Computational notebook: a minibinder for Tai4, one change at a time

The target was Tai4, a type VI secretion system amidase immunity protein from Betaproteobacteria (the chain shown may be one domain of it).

Target sequence: MKELKQMAAACALGLLGMGAVAQNNAPLASKADADDIAFEESIRNFGYISGTAYQCLERDKRLAHEREVLAAYDGLVRMFGSDRAFYYAAAFGAGSTDGIDRSKCASFLERHRAAMDAGKRGR

Starting binder, the first baseline: NPGYEFLKFLVSFHEGLGLELPPEVEELYKKVEKNKDKPFSKETIEQIKKAVIILVKIALEELKKN

Predicted structure:
Amino acid sequence: MKELKQMAAACALGLLGMGAVAQNNAPLASKADADDIAFEESIRNFGYISGTAYQCLERDKRLAHEREVLAAYDGLVRMFGSDRAFYYAAAFGAGSTDGIDRSKCASFLERHRAAMDAGKRGR
Amino acid sequence: NPGYEFLKFLVSFHEGLGLELPPEVEELYKKVEKNKDKPFSKETIEQIKKAVIILVKIALEELKKN
Repeated sequence: MKELKQMAAACALGLLGMGAVAQNNAPLASKADADDIAFEESIRNFGYISGTAYQCLERDKRLAHEREVLAAYDGLVRMFGSDRAFYYAAAFGAGSTDGIDRSKCASFLERHRAAMDAGKRGR
Repeated sequence: NPGYEFLKFLVSFHEGLGLELPPEVEELYKKVEKNKDKPFSKETIEQIKKAVIILVKIALEELKKN
């Protein structure tokens, strides 16, 4: 049980954590149910890792990160509606405040920062 | 266009992890970039949604390998 928290990563929200999946007998976009679930999970997972990155970042780099997060949030609102954007923002908040293994910050940030810096090459 | 900015961020994030874009995502990104100055069609939005699913899944799997 205890190690399952780490598997769920997002507050024990994995597929099982939102046992709410079972309650979703009601949503009848059944042919698109898997796609909708995967999309919501993708949004939450991405928000969470952005929050984890925020937590790991040094103070002087947090402002730039916040700006990118706000731009992503705005994009989600305009493309998918505020409901989907809320999932992103809520997961960011969780990632920024959850207890994390800070000994992994250096490794995580190097990879996450390389990903963030790649945008410079696309300019 | 905020939709373009979101997809651009994800594409750059994916490439920053050293991962190649799936061909269909790469093709979609070219279309989105070309049309970034006008509203996206419903069909394009659905394509972006599917690309987000693919990119995020691959990126998260890569980050978990630590």

Every structure here was modelled, and every verdict on binding is a prediction drawn from the scoring of a modelled interface, not a laboratory measurement.

F9->N was likely a wash. F9 sat on the binder's first helix, its aromatic ring against the target's F46, E68 and M116. In the candidate, the smaller, polar N9 touched only the target's A72. Losing that much contact without a predicted penalty suggests that the ring at position 9 was not contributing much in this design. The baseline kept F9.

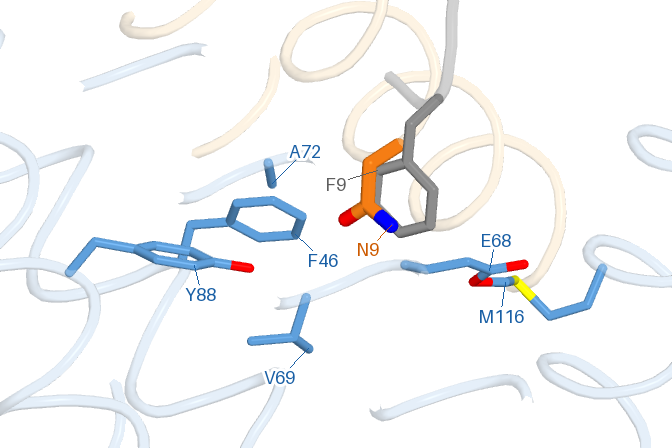
F9->N, with the old side chain in gray, the new one in orange and the target's F46, E68, V69, A72, Y88 and M116 in blue. In every panel, a dashed line is a polar contact in that particular model; the description keeps to bonds found in a majority of the models.

F6->H: binding was predicted to deteriorate versus the baseline. F6, one turn before F9 on the first helix, lay against the target's I43, A72 and L76, a greasy patch. The model could not place H6 reliably, so its new contacts are unknown. A plausible reason for the loss is polarity: histidine is still a ring, but it suits an oily surface less well than phenylalanine does. F6 stayed.

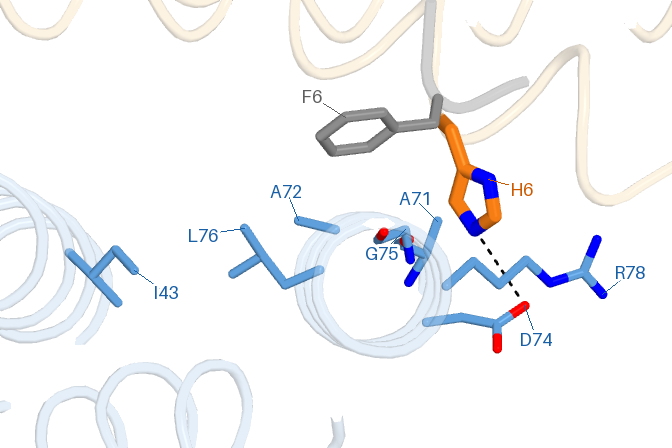
F6->H near the target's I43, A71, A72, D74, G75, L76 and R78.

Adding F9->L to the binder was predicted to make binding no different. L9 kept the contacts with the target's F46 and M116 but gave up E68, and V56, on the binder's third helix, lost its own touch on F46. Leucine is smaller than phenylalanine but just as greasy, which probably explains why the core of the contact survived. As with asparagine, the model showed no clear need for the ring here. The baseline was unchanged.

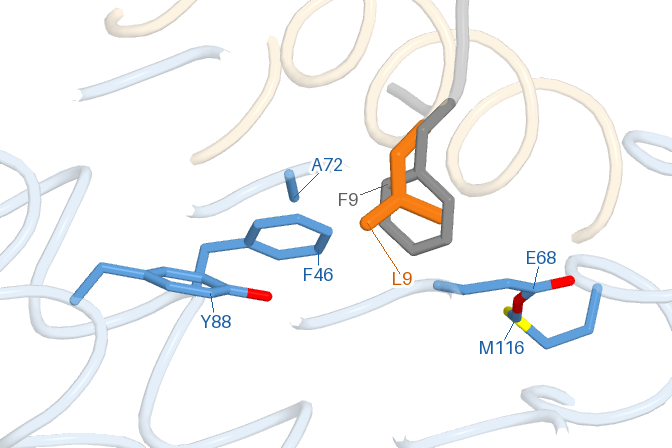
F9->L near the target's F46, E68, A72, Y88 and M116.

What L60->K produced, where the target is concerned, was weaker predicted binding. L60, near the end of the third helix, rested on the target's N45 and I49. K60 had no reliable placement, so nothing can be said about what it touched. The likely cost is charge: a lysine brought a positive charge to a spot where the leucine had been in contact with I49, and the model showed no acidic partner for it. L60 remained.

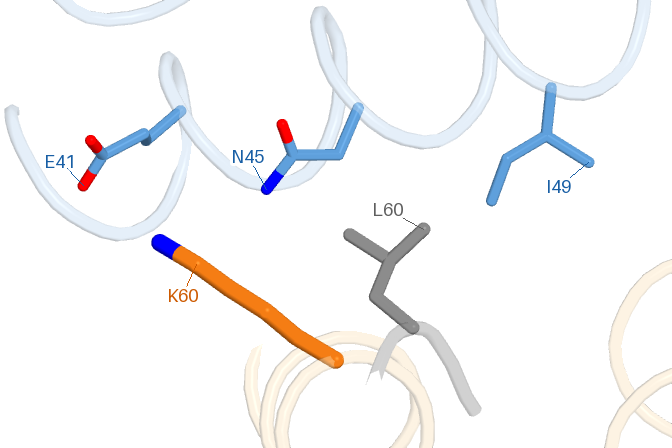
L60->K near the target's E41, N45 and I49.

Swap in F6->I and the binder ended up, by prediction, a weaker binder. The phenylalanine had been touching the target's I43, A72 and L76; the position of I6 could not be trusted. Isoleucine is as water-shy as the site would seem to ask, so polarity cannot be the explanation this time. The contacts do not say what was. F6 stayed in the baseline.

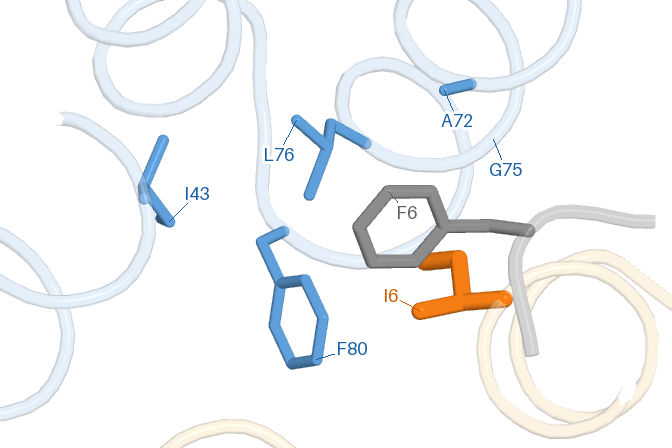
F6->I near the target's I43, A72, G75, L76 and F80.

F6->Y + L60->Y + E62->R / the target: unfavorable, as predicted. In the baseline F6 covered the target's I43, A72 and L76, L60 covered N45 and I49, and E62, also on the third helix, formed a salt bridge with the target's R111 and a backbone hydrogen bond to it. None of the three new side chains was placed dependably. Turning E62 into an arginine would set positive charge against positive charge at R111, a reasonable suspect, but the three changes came together and the loss cannot be assigned to any one. All three were dropped.

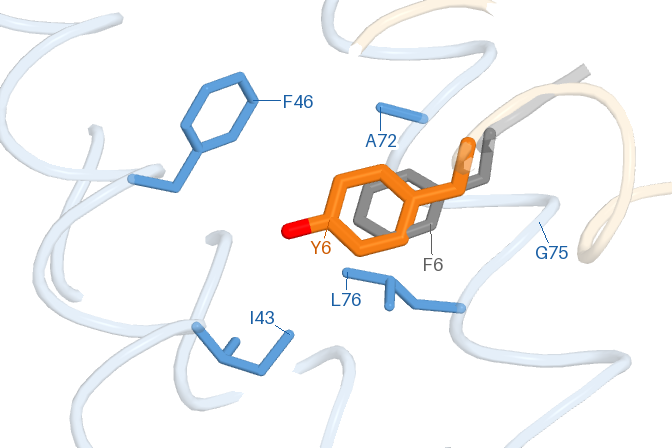
F6->Y laid onto the earlier design's pose, near the target's I43, F46, A72, G75 and L76.

F13->Y + E15->I + K49->F was likely a setback. F13, on the first helix, had been in contact with the target's F46, I49, H112 and A115. E15, on the same helix, had no lasting contact with the target. K49, on the third helix, paired its positive charge with the target's D36 and also lay against F39 and F80. The candidate's new side chains could not be placed with confidence. A phenylalanine at 49 cannot form a salt bridge, which may have hurt, but this candidate does not separate that from the other two changes. The baseline kept F13, E15 and K49.

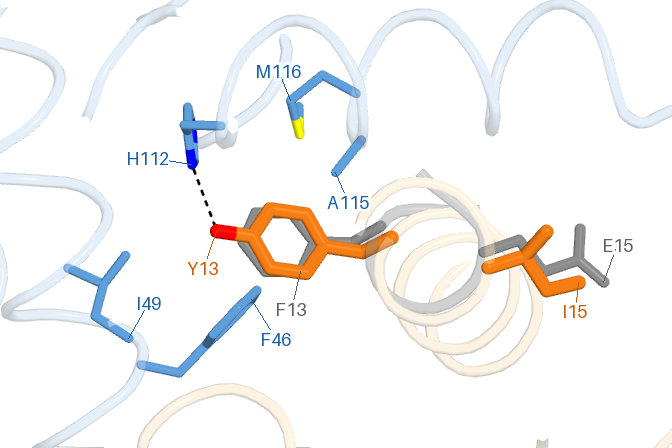
F13->Y and E15->I near the target's F46, I49, H112, A115 and M116.

I48->M: binding was predicted to deteriorate versus the baseline. I48, on the third helix, touched the target's M79. Methionine is also greasy, but longer and more flexible, and the model did not settle on a position for it. Since the greasy character was kept, shape is a more likely culprit than polarity, though the contacts do not prove it. I48 stayed.

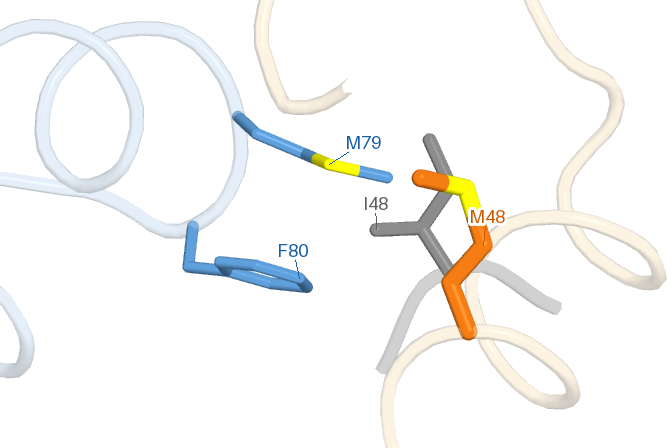
I48->M near the target's M79 and F80.

Adding F6->L to the binder was predicted to make binding no different. L6 held on to the target's A72 and L76 but let go of I43, while the binder's F13 picked up a contact with the target's F108. Leucine is greasy and fairly large, so it could plausibly stand in for the ring. That makes the poor showing of isoleucine, equally greasy and about the same size, harder to explain from contacts alone. F6 was kept.

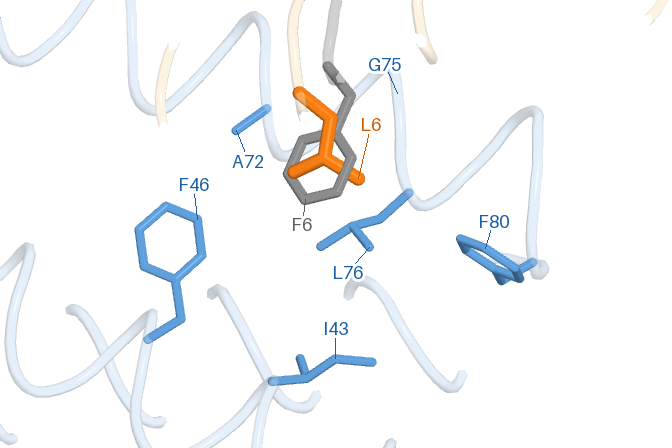
F6->L near the target's I43, F46, A72, G75, L76 and F80.

What L63->Y produced, where the target is concerned, was unaltered predicted binding. L63, late in the third helix, had touched the target's F108. Y63 turned to other neighbors, resting against I49 and T52 and hydrogen bonding to T52. Elsewhere F13 gained F108, and L17 gained a backbone hydrogen bond to R111. Tyrosine can be both greasy and polar, which fits this mixed set of partners, but the new contacts seem only to have made up for the old one. L63 stayed.

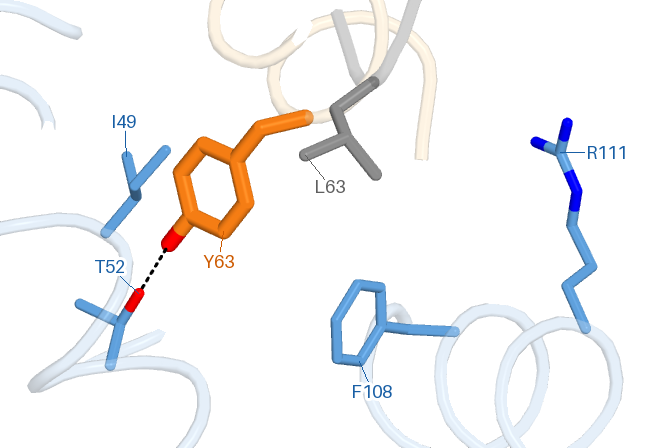
L63->Y near the target's I49, T52, F108 and R111.

Swap in L10->V and the binder ended up, by prediction, a stronger binder. Position 10, on the first helix, met the target's F46 both before and after. The differences lay around it: P2 reached M79, F9 reached A72 and F13 reached S50, while I48 lost M79 and L63 lost F108. The smaller valine may have let its neighbors settle differently, but the contacts went both ways and do not prove it. V10 was carried forward in the new baseline.

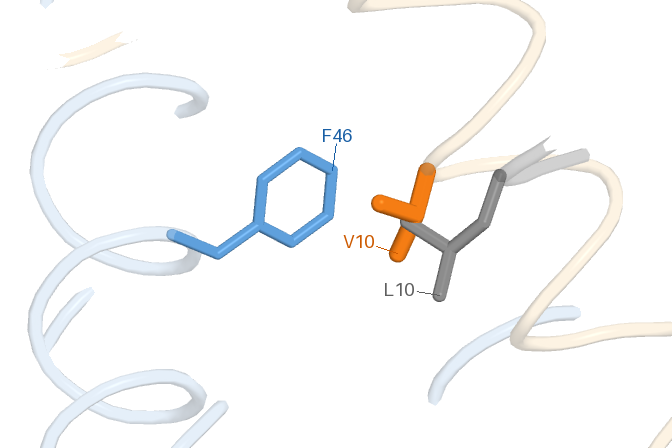
L10->V near the target's F46.

I45->K / the target: no effect, as predicted. I45, near the start of the third helix, leaned on the target's M79 and F80, and K45 did the same. The binder's F13 gained F108, F40 gained M79 and I48 gained F80. Lysine's long carbon chain can lie along greasy neighbors while its charged end stays in water, which probably explains why the change cost nothing. The baseline kept I45.

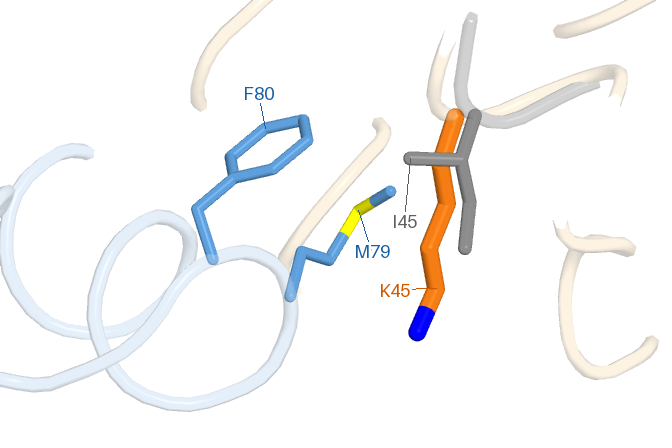
I45->K near the target's M79 and F80.

V56->M was likely a setback. In the V10 baseline, V56 on the third helix touched the target's S42, N45 and F46; M56 lost N45. The whole pose also shifted: F9 gained M116 and F13 gained H112 and A115, while P2 lost M79 and F9 lost H65 and V69. Methionine is longer than valine, so crowding may have forced the shift. V56 stayed.

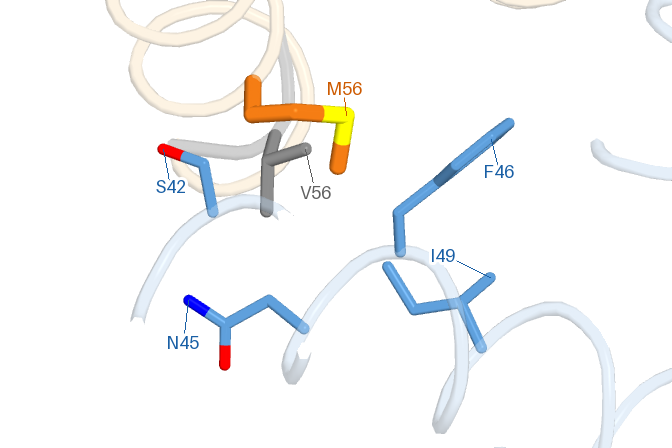
V56->M near the target's S42, N45, F46 and I49.

K49->R: binding was predicted to hold steady versus the baseline. R49 kept the salt bridge with the target's D36 and the contact with F39, but lost F80, while I48 regained M79. Both side chains are long and positively charged, which likely accounts for the even result. K49 was retained.

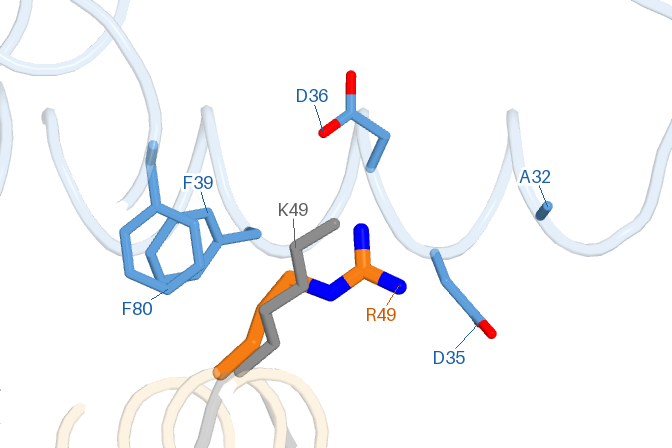
K49->R near the target's A32, D35, D36, F39 and F80.

Adding N66->W to the binder was predicted to make binding no different. N66, in the loop at the binder's end, had by now a backbone hydrogen bond to the target's K104. W66 gave that up and lay against F108 and R111 instead. A large aromatic side chain can cover more surface, but here that gain perhaps did no more than offset the lost hydrogen bond. N66 stayed.

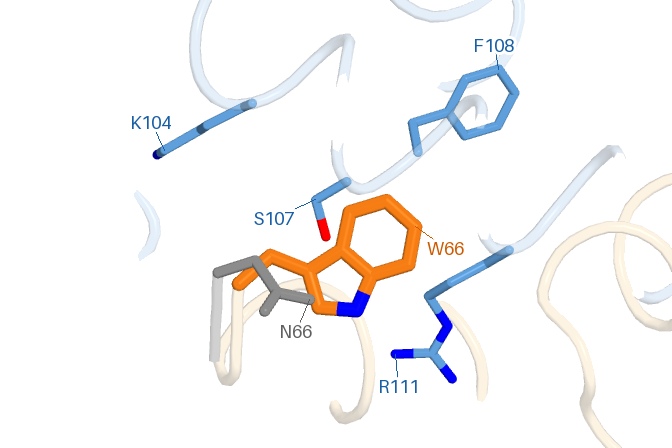
N66->W near the target's K104, S107, F108 and R111.

What N1->S produced, where the target is concerned, was tighter predicted binding. N1, in the loop that opens the chain, had only a faint contact with the target's M79, and S1 had no lasting one. Away from the change, E5 gained the target's A71 and F9 gained S50. These contacts do not really explain the improvement, since the new side chain itself did nothing visible. S1 joined V10 in the baseline.

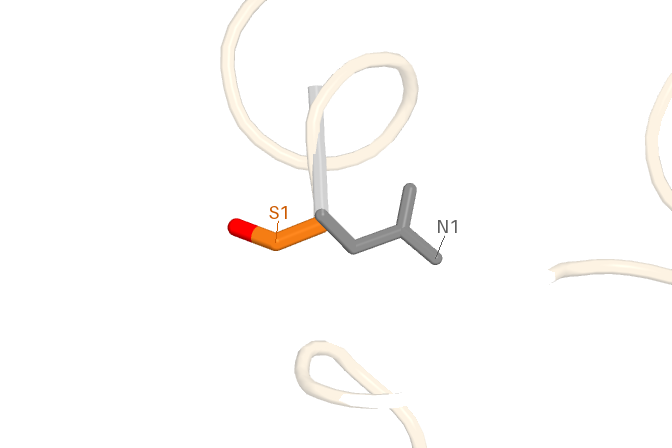
N1->S, with the old binder laid onto the new pose and no target residue close enough to be drawn.

Swap in L60->Q and the binder ended up, by prediction, a stronger binder. L60 had rested on the target's N45 and I49. Q60 stayed against N45 and added a hydrogen bond to it, though the contact with I49 dropped out. Glutamine is polar but uncharged, so it could plausibly satisfy N45 without the charge that lysine had brought to the same position. Q60 was carried forward with V10 and S1.

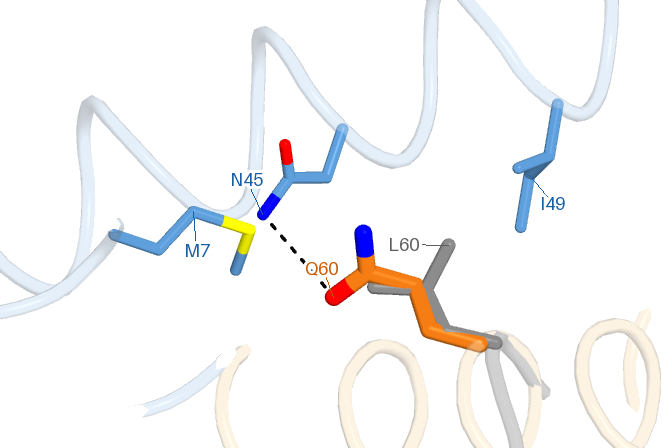
L60->Q near the target's M7, N45 and I49.

P2->N + F40->A + I45->K / the target: highly favorable, as predicted, with a large gain over the baseline. P2, in the opening loop, had touched the target's R78 and M79, and F40, in the loop before the third helix, had touched M79; N2 and A40 kept only slight contact. K45 still lay against M79 and F80, and its side chain now hydrogen bonded to M79's backbone. I48 gained both M79 and F80. Removing the bulky F40 may have made room around M79, but that is a guess. I45->K alone had made no predicted difference in an earlier baseline, and the other two were never tried alone, so the credit belongs to the set. All three were carried forward.

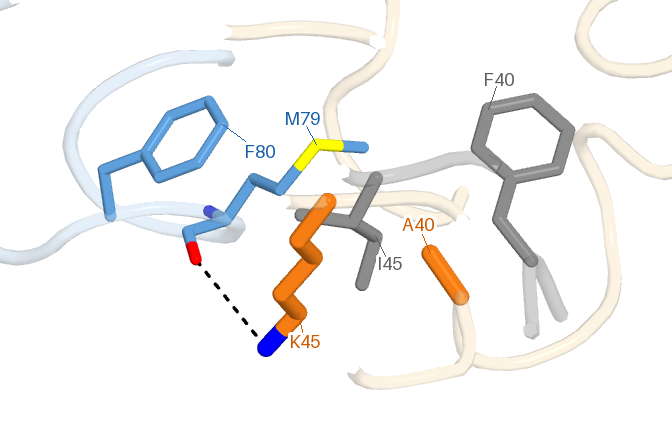
I45->K and F40->A near the target's M79 and F80.

This last candidate was the best overall, predicted to bind far better than the starting design. It carried N1->S, P2->N, L10->V, F40->A, I45->K and L60->Q.

Final binder: SNGYEFLKFVVSFHEGLGLELPPEVEELYKKVEKNKDKPASKETKEQIKKAVIILVKIAQEELKKN

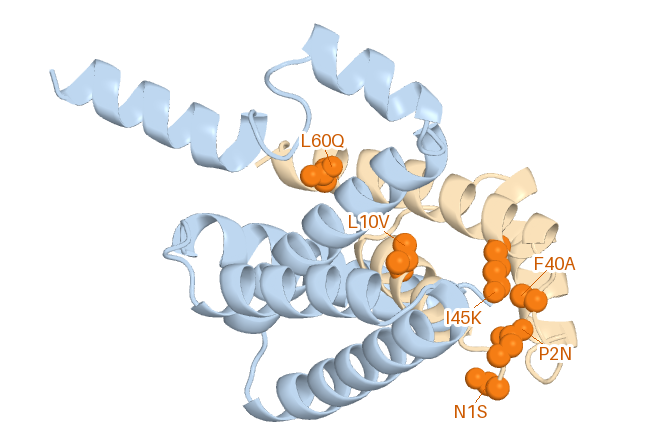
The whole final complex, with the target in pale blue, the binder in pale orange and the side chains that differ from the start as orange spheres.

What the predictions favored for this target was a mostly greasy interface on the binder's first and third helices, with a few well-matched polar contacts. On the first helix, position 6 wanted a large greasy side chain against the target's I43, A72 and L76: phenylalanine or leucine served, while histidine and isoleucine did not. Position 9 was more forgiving, at least in the starting design, and position 10 favored valine over leucine beside F46. F13 also lay in this greasy region, but its only replacement came with two other changes, so its importance is unproven.

On the third helix, positions 48 and 56 favored the compact isoleucine and valine over methionine. V52 and I53 lay against the target's F39 but were never varied. Position 49 suited a long, positively charged side chain facing D36. Position 60 favored uncharged, polar glutamine near N45 and disfavored lysine. Position 45 accepted lysine, which was also part of the strongly favored final set. An acid at position 62 matched R111, and reversing its charge looks unwise, though that was tried only alongside other changes. Positions 63 and 66 tolerated an aromatic side chain without predicted gain.

The things to avoid, then, were polar or poorly fitting replacements at position 6, a positive charge at position 60, and methionine at 48 or 56. One loose end remained: the binder's E46 sat near the target's D35 and D36, where like charges should repel, and no change there was tested.